# Substitutions in a nanobody directed at a Bippervirus Acb2/Tad1 protein

A glutamate set among leucines on a helix is the most distinctive residue of this site on the target, the Acb2/Tad1 hairpin domain-containing protein from Bippervirus. The binder is a nanobody (VHH). All structures and binding changes described here are predictions of a computational model, not experimental observations.

Target sequence: MYSTQQSSEDIQRRFGEVEDDQRVKAYLLAGKVTELAHYLDATLPPGRDKALALTHLEDVLGRGVRALQRGGK

Starting nanobody: QVQLVESGGGLVQPGRSLRLSCAASGYPLRYSSIAWYRQAPGKQRELVASISFTGETNYADSVKGRFTISRDNGKNTVYLQMNSLKPEDTAVYYCNVLYNPYWGQGTQVTVSS

Numbering runs sequentially along each chain and follows no antibody scheme. In the starting model, that glutamate, target E58, hydrogen-bonds to S52, T54 and the F53 backbone in the binder's CDR2. In CDR1, R30 and Y31 engage target D41, while in CDR3, Y99, N100 and P101 gather around target Y27.

(1) S52G scores above the starting design and is carried forward. Binder S52 donates a hydrogen bond to target E58, whereas glycine only grazes that residue. The lost bond does not explain the gain, but extra room or backbone freedom may help CDR2 settle around the glutamate.

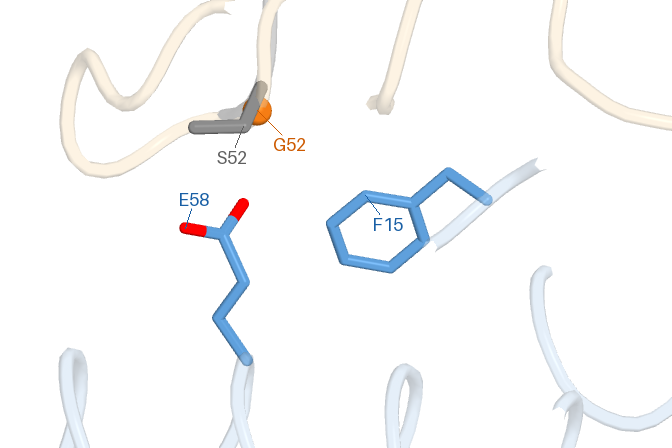
S52G beside target F15 and E58, with the old side chain in gray, the new one in orange and target residues in blue. These views use one predicted model apiece and draw its polar contacts as dashes; some don't hold up in repeat predictions, and the text doesn't count them.

(2) With Y99G, the modelled interface deteriorates sharply relative to the best design so far. Binder Y99 lies against target V18, A26, Y27 and V65 and hydrogen-bonds to the G16 backbone. The variant cannot be placed reliably, probably because glycine leaves this largely hydrophobic patch unfilled.

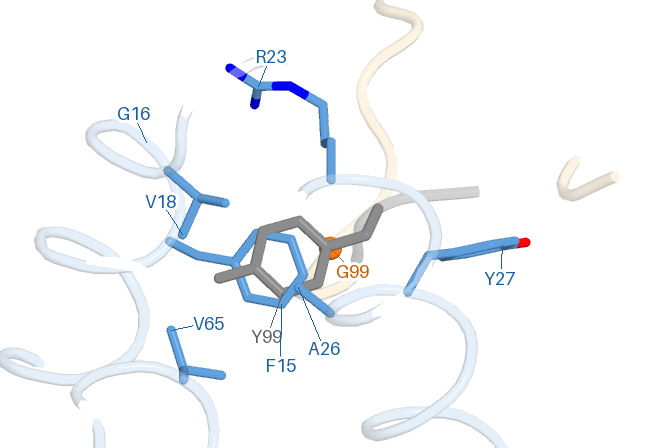
Y99G with target F15, G16, V18, R23, A26, Y27 and V65.

(3) Y31V+F53Y scores far below the best design so far. Binder Y31 contacts target A37, H38 and L54 and hydrogen-bonds to D41, while binder F53 sits among target V33, A37, L54, L57 and E58. No dependable pose emerges. Valine lacks the tyrosine's reach, and a hydroxyl at 53 would enter mostly nonpolar surroundings, so either substitution could be responsible.

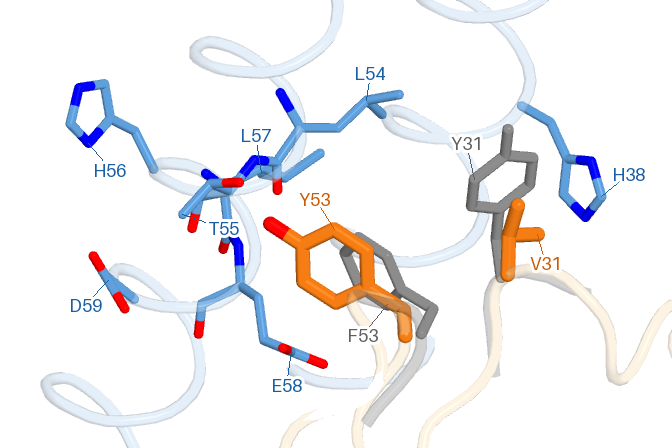
Y31V+F53Y laid onto the earlier pose, near target H38, L54, L57 and E58.

(4) F53D causes the modelled interface to deteriorate severely. A short, charged side chain replaces the ring that fits between target V33, A37, L54 and L57, and the binder's position becomes uncertain. Lost hydrophobic packing is the likely cause, perhaps compounded by repulsion from target E58.

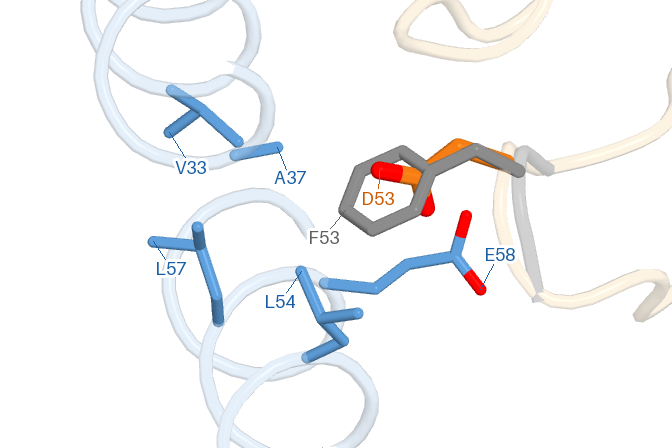
F53D superposed on the earlier pose, among target V33, A37, L54, L57 and E58.

(5) G52N scores far below the best design so far. Binder G52 makes only marginal contact with target E58, and with asparagine the model finds no convincing arrangement. An amide could in principle bond to the glutamate, so the result suggests that space matters more here than hydrogen bonding.

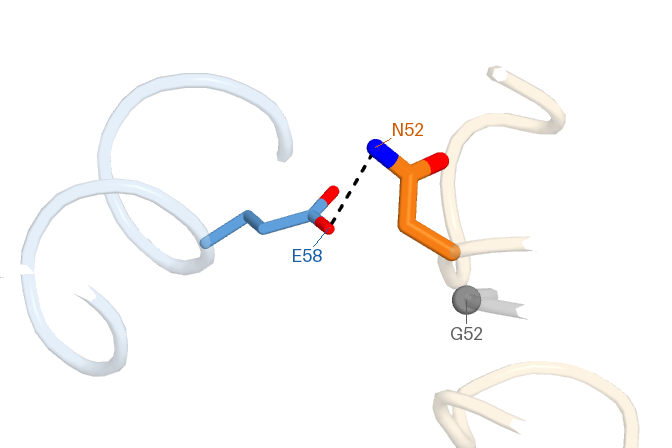
G52N next to target E58.

(6) With G52V, the modelled interface deteriorates greatly. Valine brings a branched, nonpolar side chain to the position beside target E58, and no reliable pose results. Since polar and nonpolar replacements both fare badly, crowding or backbone strain is a plausible common cause.

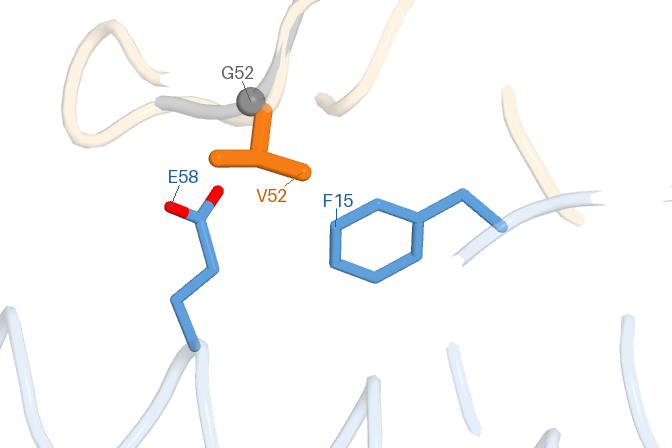
G52V overlaid on the earlier pose, with target F15 and E58.

(7) Y31I+G52Y scores far below the best design so far. Isoleucine cannot reproduce the hydrogen bond from binder Y31 to target D41, and tyrosine adds a large ring near target E58. The new contacts are uncertain. Variants 5 and 6 suggest that bulk at 52 could suffice, leaving the cost of Y31I unknown.

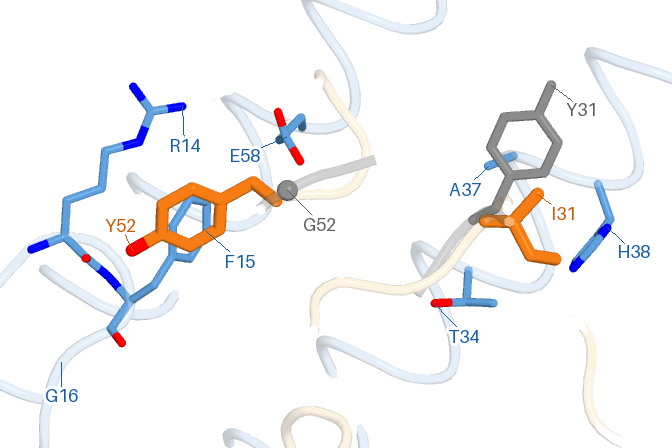
Y31I+G52Y on the earlier pose, near target F15, T34, A37, H38 and E58.

(8) For Y31T+F53D, the modelled interface deteriorates steeply. Both binder rings that meet target A37 and L54 are removed, and the complex has no trustworthy geometry. F53D is already very damaging alone, so this variant says little about threonine at 31.

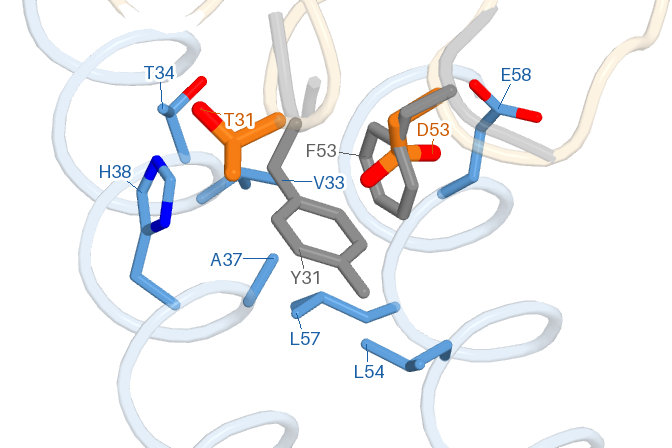
Y31T+F53D on the earlier pose, with target V33, T34, A37, H38, L54, L57 and E58.

(9) E56N+Y59I improves the modelled interface, and both substitutions join S52G in the best design so far. Binder E56 forms a salt bridge with target R14 but also lies near the like charge of target E58, which the neutral N56 merely brushes. Binder Y59 grazes target I11, whereas I59 has no consistent partner. The pose shifts, and binder L98 loses its packing against target F15. Relief of repulsion may outweigh the lost salt bridge, although neither substitution is tested alone.

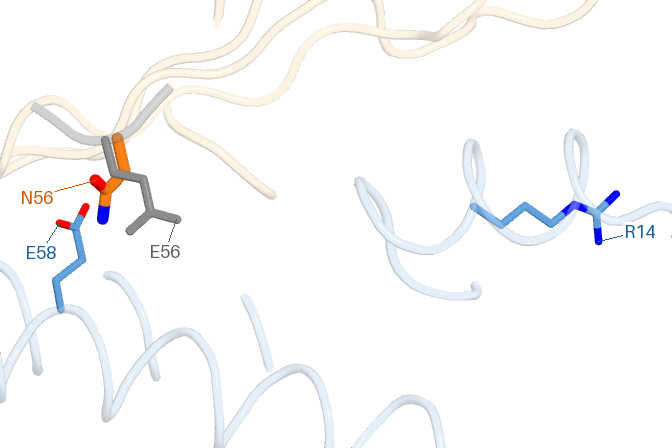
E56N with target R14 and E58.

(10) Y31I+F53K scores far below the best design so far. The variant gives up the Y31 side-chain bond to target D41 and the F53 ring against target V33, A37, L54 and L57, and its placement is unresolved. Lysine might complement target E58, but a charge probably suits the surrounding nonpolar residues poorly. Its effect cannot be separated from that of Y31I.

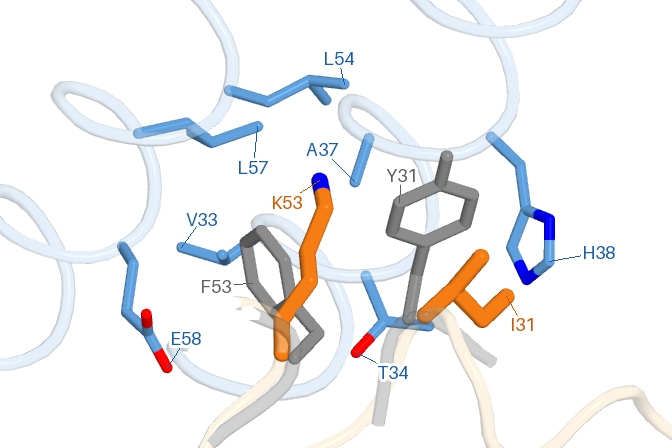
Y31I+F53K on the earlier pose, with target V33, T34, A37, H38, L54, L57 and E58.

(11) With F53Q+Y99R, the modelled interface deteriorates drastically. Binder F53 occupies its hydrophobic patch, while Y99 at this stage rests on target V18, A26, Y27 and V65 and makes a backbone hydrogen bond to R23. No credible pose remains after the change, consistent with flexible polar side chains being poor replacements for rings at one or both sites.

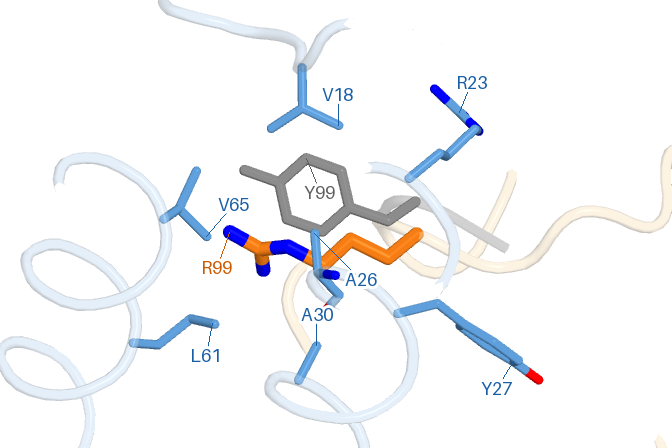
Y99R on the earlier pose, among target V18, R23, A26, Y27, A30, L61 and V65.

(12) S50I+N100S scores far above the best design so far, and both substitutions are kept. Binder S50 has no stable contact, whereas I50 packs against target F15. Binder S100 rests on target Y27, as N100 does. The pose shifts: binder L47 meets target I11, and binder R30 and R45 gain salt bridges to target D41 and E17, respectively. Binder P28, Y31 and Y99 lose contact with target H38, L54 and V18, respectively. Covering the F15 ring with a nonpolar side chain is a plausible source of the gain, but N100S and the new pose may also contribute.

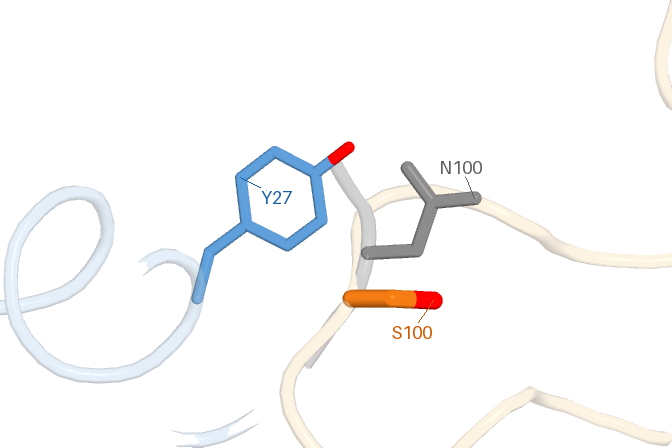
N100S beside target Y27.

(13) Y31N+N56L makes the modelled interface deteriorate sharply. Binder N31 still contacts target A37, H38 and D41 and hydrogen-bonds to the last two, but the backbone bond to T34 disappears. L56 lacks even the light touch of N56 on target E58. Nearby, binder T54 loses its packing and backbone bond with E58, and binder F53 parts from target L54, although binder I50 reaches target I11. A loosened CDR2 may account for much of the loss, with either substitution as the trigger.

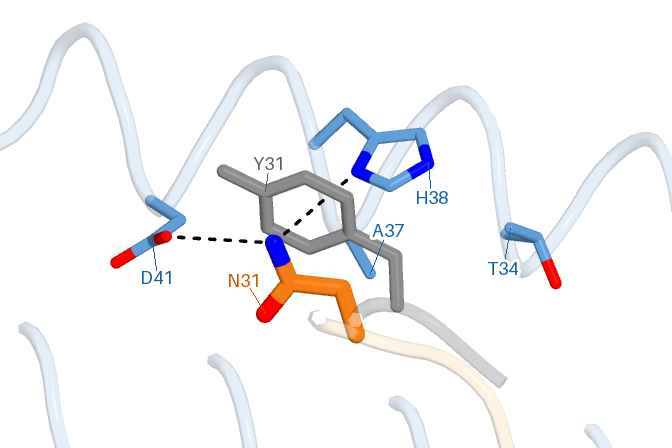
Y31N with target T34, A37, H38 and D41.

(14) N56H+S100V scores below the best design so far. Like the residues they replace, binder H56 skims target E58 and V100 lies on target Y27. Binder I50, L98 and P101 gain contacts with target I11, F15 and R23, respectively. However, binder Y37 leaves target E17, and binder Y102 loses its hydrogen bond to Y27. These mixed changes do not clearly explain the decline.

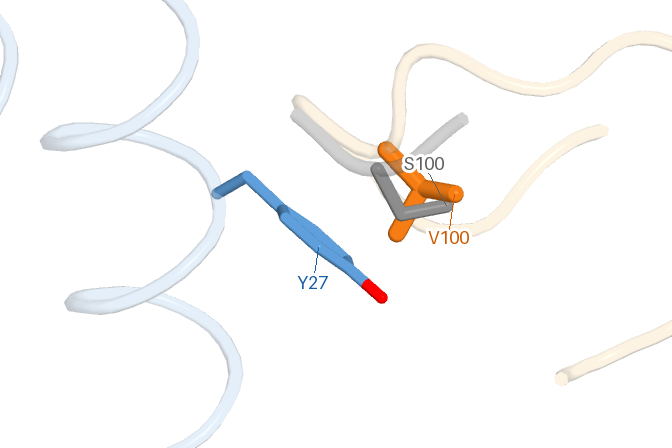
S100V beside target Y27.

(15) With I59Y+L98Y, the modelled interface deteriorates greatly. Either residue at binder position 59 only just reaches target I11. Binder L98 lightly touches target F15 and A30, whereas Y98 presses against F15 and hydrogen-bonds to its backbone. The pose shifts, costing binder Y99 its contacts with target F15 and L61, and binder L47 its backbone bond to target Q12. The larger residue at 98 may win its contacts at the expense of Y99, though I59Y could also play a part.

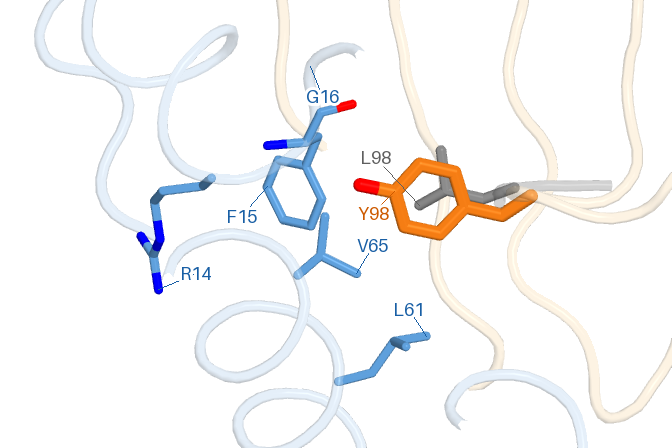
L98Y among target R14, F15, G16, L61 and V65.

(16) I50V+Y99R scores far below the best design so far. Binder I50 and Y99 both contact target F15, and Y99 also covers A26, L61 and V65. The variant has no well-defined pose. Valine trims one contact, while arginine brings a charge to a hydrophobic surface. Variant 2 makes loss of the tyrosine the likelier cause, without excluding I50V.

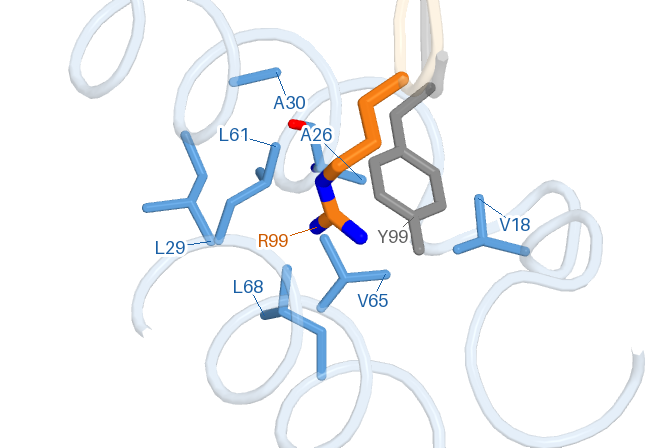
Y99R on the earlier pose, with target V18, A26, L29, A30, L61, V65 and L68.

The best design overall is variant 12, which carries S50I+S52G+E56N+Y59I+N100S. It scores far above the starting nanobody, and its interface is predicted with confidence.

Final nanobody: QVQLVESGGGLVQPGRSLRLSCAASGYPLRYSSIAWYRQAPGKQRELVAIIGFTGNTNIADSVKGRFTISRDNGKNTVYLQMNSLKPEDTAVYYCNVLYSPYWGQGTQVTVSS

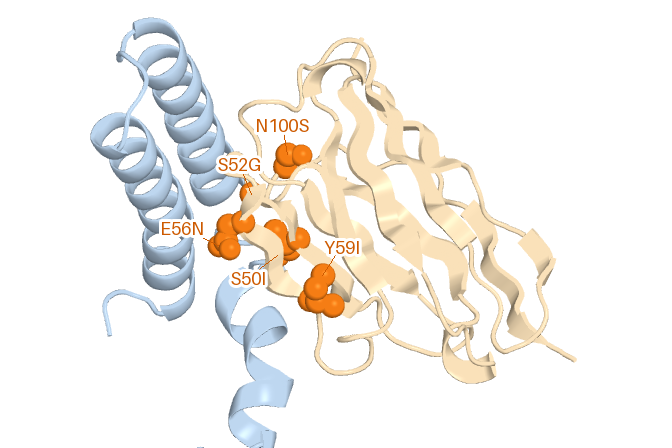
The final complex, with the target in pale blue, the binder in pale orange and side chains that differ from the start as orange spheres.

The predictions favor a binder with two aromatic anchors: F53 against target V33, A37, L54 and L57, and Y99 against target F15, A26, L61 and V65. Tyrosine also appears preferred at binder position 31, beside target H38 and D41, although it is only ever replaced together with another residue. Around target E58, the favored arrangement is glycine at 52, hydrogen bonds from T54 and the CDR2 backbone, and a neutral asparagine at 56. A nonpolar isoleucine at 50 covers target F15, a small serine at 100 sits on target Y27, and binder R30 and R45 pair with target D41 and E17. The preferences at 50, 56 and 100 rest on paired substitutions. The predictions argue against losing either anchor ring, placing a charge at 53 or 99, adding bulk at 52 and, less certainly, enlarging the residue at 98.